Q: The target is the ribonuclease P protein component from Micrococcaceae.

Target sequence: MLPQRHRMRTSTEFSHAFRSGIRTGRRNIVVSTAKNPGKTTQVGFIVSKAVGNAVTRNLVKRRLRELAALTCAAHPEGYAIAVRALPASASASWDQLRRDYESALETAFAKLDLHQSKEKP

Starting minibinder: QDEIDLTFFMFDEAGRLREVPVTMSASEARSPEARRIIARAIRRHLPDFSEARLASALDFTLGMLDNFLDQ

Co-folded model of the target and the binder:
């Protein structure tokens, strides 16, 4: 029983990175951001059935895809970003979702930069 | 009922943003099967990736899944 729940798979490098990174919650999404130094920035989404039916989920994914493209263009290397859509995103406007995404990443990048600035170059 | 919908993005070698959708059950996500399901999806949607890029994408996607399951 307990071994099954606690021993699902070998942890990945990105599992460790996300646990050590910044988790920023907003009304419509939770964004987990970690450094990925010297490597291509990667963005992924998790949209479960709790968000809604297939039409609603596809709309949310399309909106997040557009936002992720801007992130990757602005930061082509250095980050790993995981976005979880929350149930509220089903009824969010484009502007509401965009503001949550941008606000969450702005906060995460500021915190990651602060950690970096505490280390003497 | 407890399906997990994963989408991740990366640039291909031509600089185009590529999407790899993955769907699995919660029980599959918590089992060794998740690795096989994700690897299959990556190979299907990004057949032009090198083995090194495929391995990196798989590692990222599994890490994202673990992060989701911890929430």

A: Every structure and every effect on binding described here comes from computation, with no experiment behind it.

Q: What does F9→R/N67→H do to the binder?

A: Predicted binding is about the same, so the starting design remains the baseline. On the binder's first strand, arginine keeps the backbone hydrogen bond to target V43 and the packing against F45. It loses target A68 and bonds to the backbone of R65, at the price of bringing like charges together. In the binder's third helix, histidine retains target F18 and S32 but drops the hydrogen bond to R23. Gains and losses may cancel.

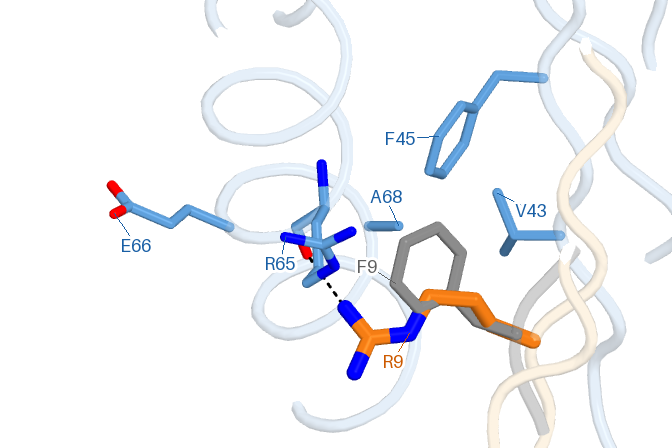
Binder F9→R, with the old side chain gray, the new one orange, and target V43, F45, R65 and A68 blue. In every panel, a dashed line is a polar contact in that particular model; the discussion ignores those that don't recur across predictions.

Q: What about D59→R in the third helix?

A: It is predicted to bind worse. The aspartate rests against target T12 and F14 and hydrogen-bonds to the backbone of E13, whereas arginine only grazes S15, H16 and A17. The binder also shifts, breaking the backbone bond between its D5 and target V47, so the cost may extend beyond the mutated site.

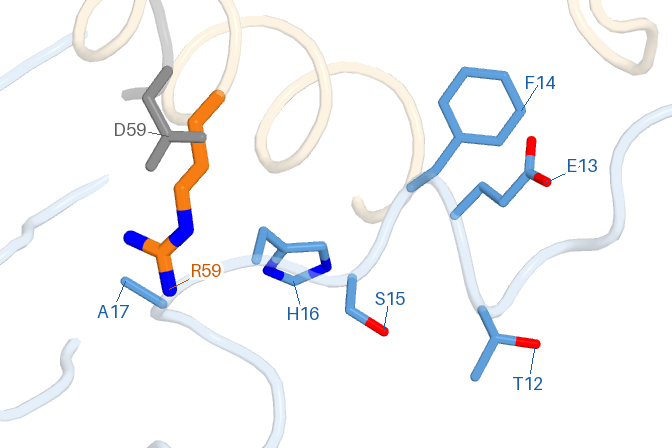
Binder D59→R beside target residues T12 through A17.

Q: And F9→I on its own?

A: Predicted binding is improved, and this becomes the baseline. Isoleucine makes the same backbone bond to target V43 and meets the same F45, R65 and A68, so the contacts do not explain the gain. One possibility is that a β-branched side chain, which suits extended structure, steadies the binder strand where it pairs with the target.

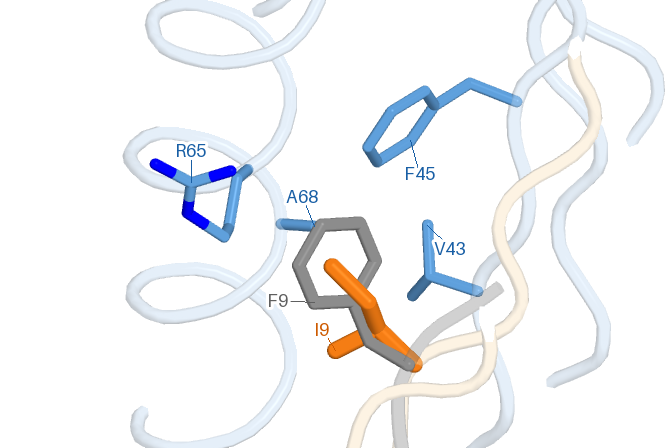
Binder F9→I with target V43, F45, R65 and A68.

Q: How does I4→K/S56→L fare?

A: The calculation strongly disfavors it. Binder I4, in the first strand, and S56, in the third helix, only brush the target, and neither replacement finds a lasting contact. The binder adopts a different pose altogether, which the loss of such slight contacts does not readily explain.

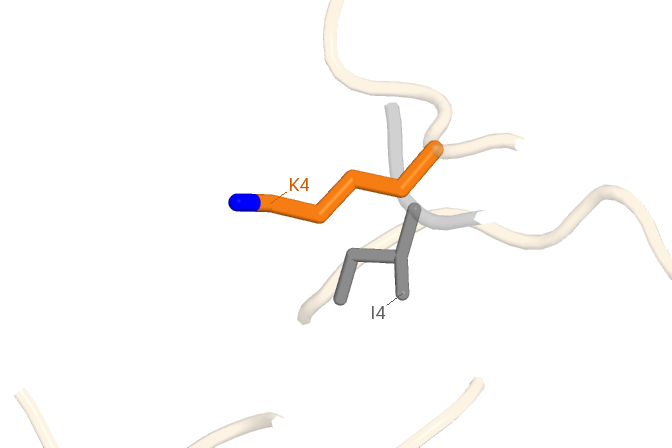
Binder I4→K, with the old binder overlaid on the new pose and no target residue near enough to draw.

Q: What happens with I9→H/S31→D?

A: Predicted binding is reduced. Histidine still touches target F45 but loses R65, A68 and the backbone bond to V43. The new aspartate, in a binder loop, merely skims target M8, R9 and T10. Poorer strand pairing is a plausible cause, though this step does not separate the mutations.

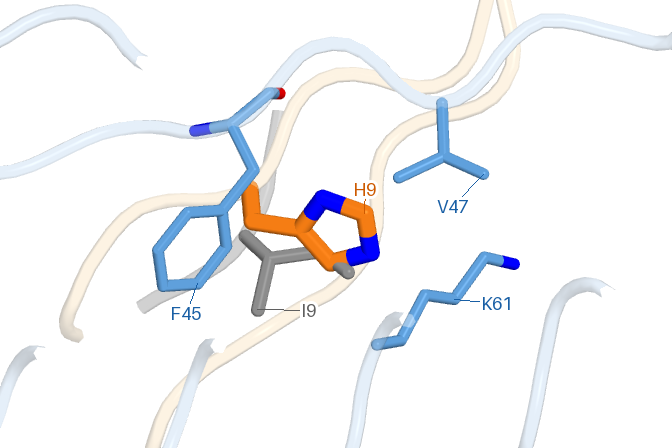
Binder I9→H near target F45, V47 and K61, with the old binder overlaid on the new pose.

Q: And L17→W, on the second strand?

A: This variant is predicted to bind worse. Leucine sits against A69 in a target helix, and tryptophan reaches A68 as well. Across the interface, however, binder D59 loses its hydrogen bonds to the backbone of target E13 and F14. The bulky ring may alter how the binder settles.

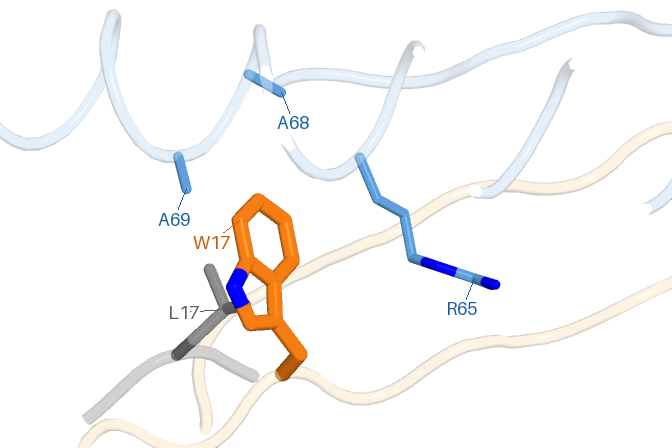
Binder L17→W against target R65, A68 and A69.

Q: What does L17→Q/F60→L give?

A: A large reduction in predicted binding. Glutamine leaves target A69 for R65. In the binder's third helix, F60 spreads across target F14, F18, Q42, V43, G44 and A80, while leucine no longer reaches V43, G44 or A80. Both mutations give up nonpolar packing, and either could be responsible.

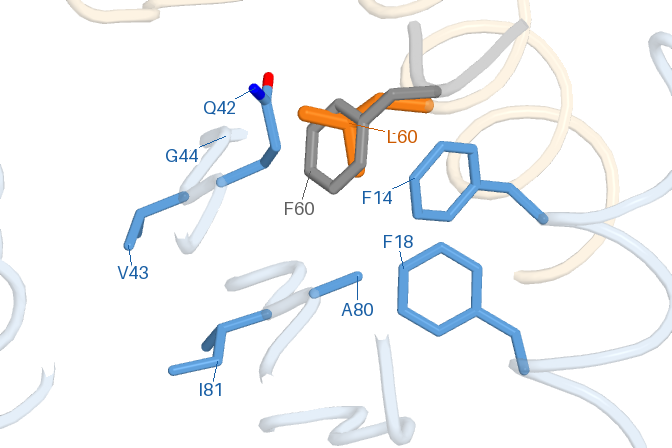
Binder F60→L among target F14, F18, Q42, V43, G44 and A80.

Q: How about M64→S, a turn along that helix?

A: It is disfavored by the calculation. Methionine lies across the target's sheet at G44, F45, I46 and A82. Serine is short and polar and hardly reaches that surface, probably leaving a hydrophobic patch poorly covered.

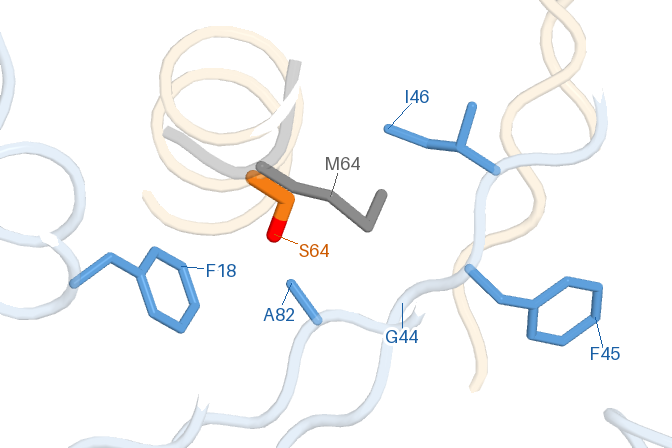
Binder M64→S facing target F18, G44, F45, I46 and A82.

Q: And M64→F?

A: That is predicted to bind far worse. Phenylalanine touches the same target residues as methionine, so contacts alone do not account for the drop. Taken with the serine result, it suggests a need for both reach and flexibility: methionine can bend to fit where a rigid ring may not.

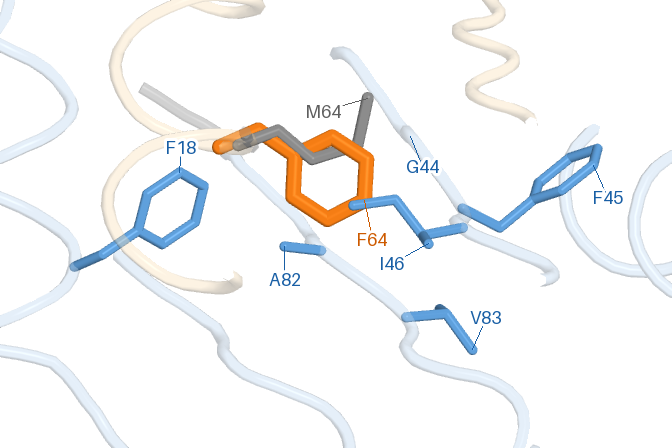
Binder M64→F with target G44, F45, I46, A82 and V83.

Q: What is the effect of D59→P?

A: Predicted binding is reduced. Proline stays against target T12 and F14, and its backbone bonds to T12, but the aspartate's hydrogen bonds to the E13 and F14 backbone are gone. Lacking an amide hydrogen, proline may also strain the binder's helix.

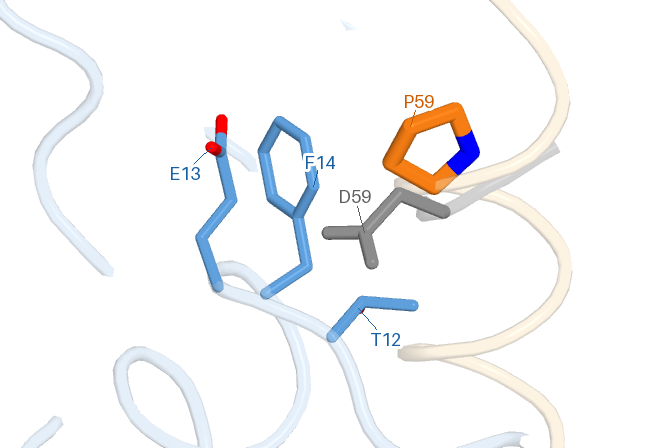
Binder D59→P beside target T12, E13 and F14.

Q: What about D5→E/F8→L, both on the first strand?

A: The pair is favored by the calculation and joins F9→I in the baseline. Glutamate keeps the backbone bond to target V47 and the salt bridges to R57 and K61, and its longer chain now lies against K61. Leucine gives up the phenylalanine's contact with target Q42. Elsewhere, binder F11 gains target T40 and P76, and binder L17 gains target C72, while binder D59 disengages. The strands may sit more snugly, but neither mutation can be credited alone.

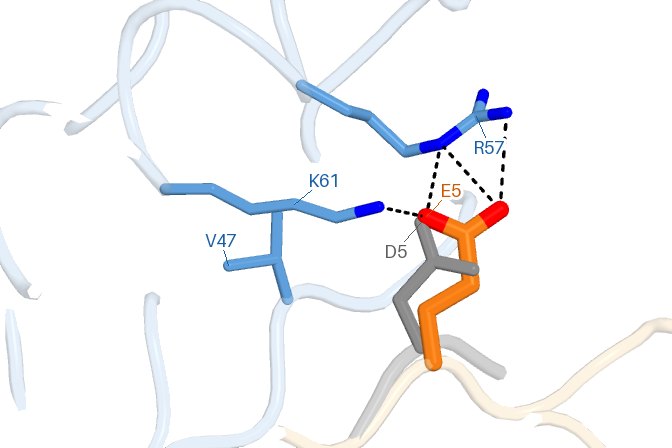
Binder D5→E with target V47, R57 and K61.

Q: How does N67→Y compare with that baseline?

A: Predicted binding is essentially unchanged, so it is not kept. Asparagine here touches target F18, and tyrosine adds R19, S32 and a hydrogen bond to R23. Binder F11 and L17 lose their newly acquired contacts, which may offset those additions.

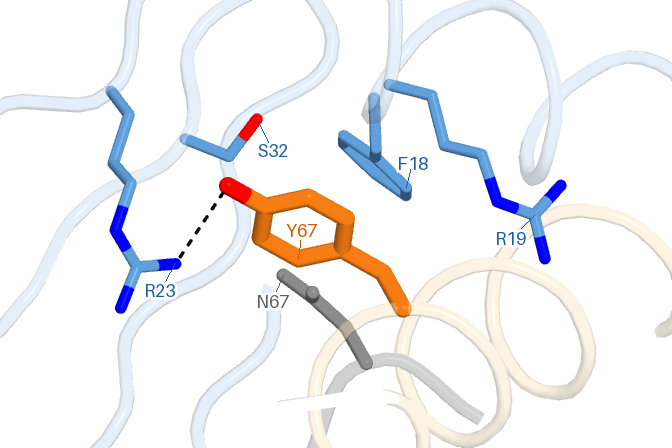
Binder N67→Y near target F18, R19, R23 and S32.

Q: And T7→L/S56→K?

A: This design is predicted to bind much worse. Leucine preserves the threonine's backbone bond and packing with target F45. Lysine, unlike the barely engaged serine, leans on target F14 and brings its positive charge near target K39. Repulsion there could matter, as could removing a β-branched residue from the binder's pairing strand.

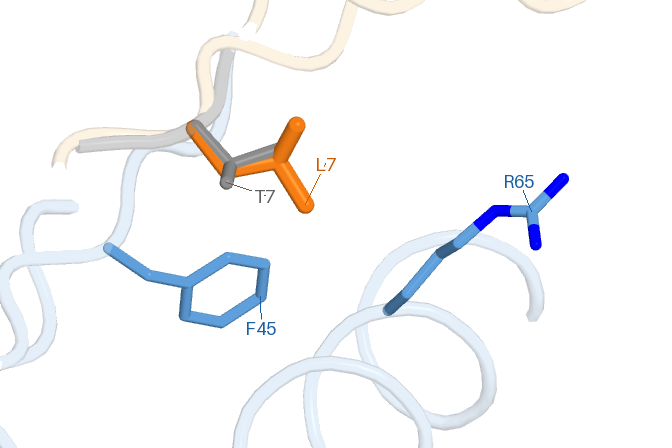
Binder T7→L beside target F45 and R65.

Q: What comes of L6→K/F60→V?

A: Predicted binding is sharply reduced, and the binder cannot be placed reliably enough to describe new contacts. In the baseline, binder L6 covers target I46, and binder F60 nestles among target F18, Q42, V43, G44, A80 and I81. Charging one hydrophobic residue while shrinking the other plausibly undermines the interface core.

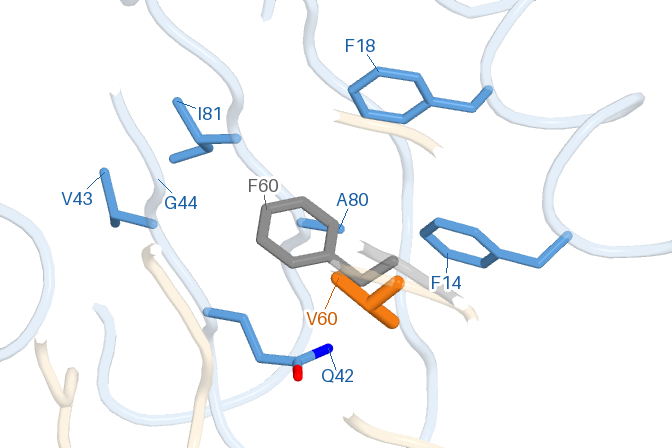
Binder F60→V, overlaid on the earlier design's pose, with target F18, Q42, V43, G44, A80 and I81.

Q: What about F60→L/G63→F?

A: The calculation disfavors it. Leucine keeps target Q42 and A80 and picks up F14, but loses F18, V43, G44 and I81. The phenylalanine replaces a helix glycine that scarcely met target F18, and it settles on F14. A ring added nearby apparently does not stand in for the one at binder position 60.

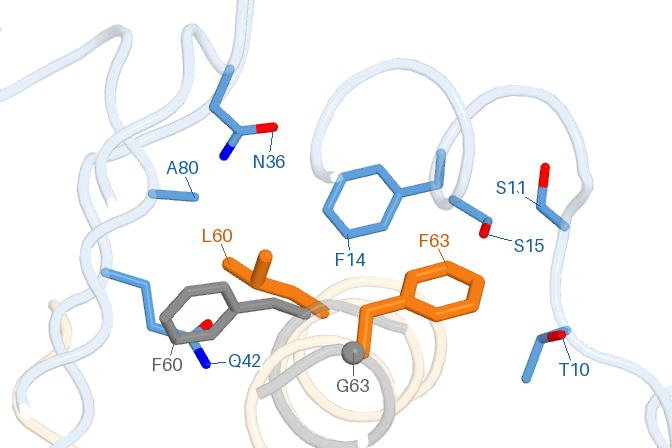
Binder F60→L/G63→F with target F14, Q42 and A80 among the surrounding residues.

Q: And N67→S?

A: It is predicted to bind about as well, and the baseline stands. Serine gives up the packing on target F18 and only grazes R23. Since tyrosine also makes little difference, binder position 67 seems to contribute little.

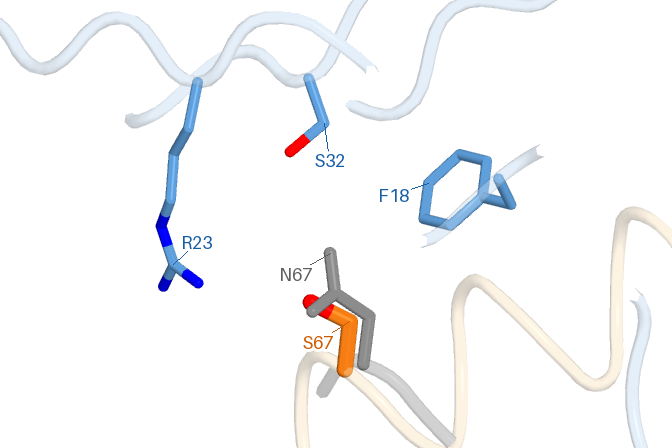
Binder N67→S near target F18, R23 and S32.

Q: What does M10→Y/F11→Y do on the first strand?

A: It leaves predicted binding about level and is not carried forward. Binder Y10 hydrogen-bonds to target Q42, which methionine hardly reached. Binder Y11 keeps target C72, trades T40 and P76 for A73, and bonds to the backbone of A69. New hydrogen bonds may bring little when the same groups could otherwise bond to water.

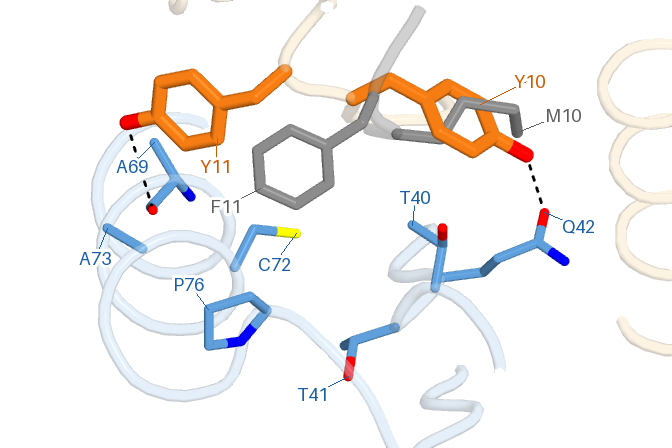
Binder M10→Y/F11→Y with target T40, Q42, A69, C72, A73 and P76.

Q: How about R53→K/D59→N in the third helix?

A: The calculation shows no clear preference, so the baseline stays. Lysine loses the arginine's hydrogen bond to target T40, while asparagine touches target F14 from a position that has no steady contact in this baseline. These mild substitutions appear tolerable together.

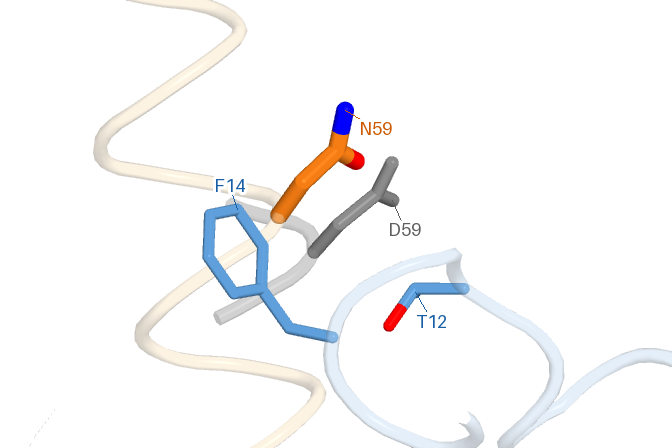
Binder D59→N beside target T12 and F14.

Q: And F11→Q?

A: Predicted binding is little changed, and the mutation is not adopted. Glutamine keeps target T40, loses C72, and exchanges packing on P76 for a hydrogen bond to its backbone. An aromatic ring seems dispensable here.

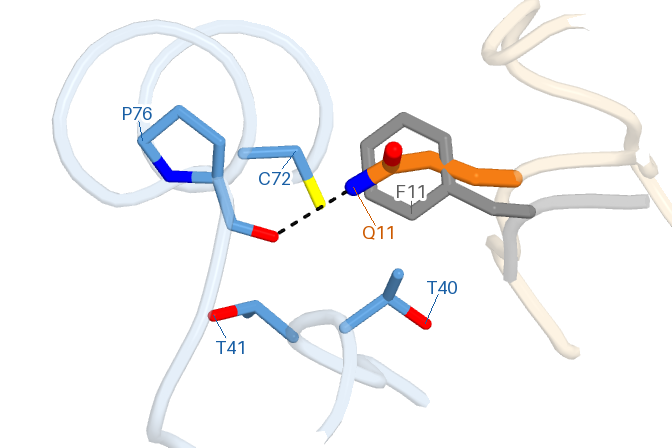
Binder F11→Q with target T40, T41, C72 and P76.

Q: Which design comes out best overall?

A: The one carrying D5→E/F8→L/F9→I. It is predicted to bind far better than the starting design, and its interface is modelled with confidence.

Its sequence: QDEIELTLIMFDEAGRLREVPVTMSASEARSPEARRIIARAIRRHLPDFSEARLASALDFTLGMLDNFLDQ

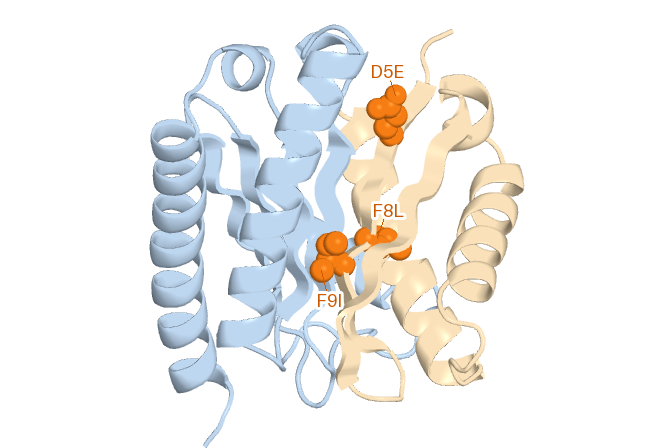
The whole final complex, with the target pale blue, the binder pale orange, and side chains that differ from the start as orange spheres.

Q: What does this target want from a binder?

A: The predictions favor a strand that extends the target's sheet, with binder positions 5, 7 and 9 making backbone bonds to target V47, F45 and V43. The preferred strand has an acidic residue at 5 facing target R57 and K61, threonine at 7 and isoleucine at 9. Glutamate at 5 is favored together with leucine at 8. Nearby, binder L6 covers target I46, and leucine suits binder position 17 better than tryptophan against the target helix.

They also favor a helix that lays hydrophobic side chains on the target's sheet. Methionine is preferred at binder position 64 over both a small polar residue and a rigid ring. Phenylalanine at 60 looks important too, although every replacement comes with another mutation. Binder positions 11 and 67 are more permissive.

The calculations argue against shrinking or charging the hydrophobic core, and against arginine or proline at binder position 59 when it engages the target. Less certainly, since these occur only in paired mutations, they disfavor histidine at 9 and larger side chains at 56.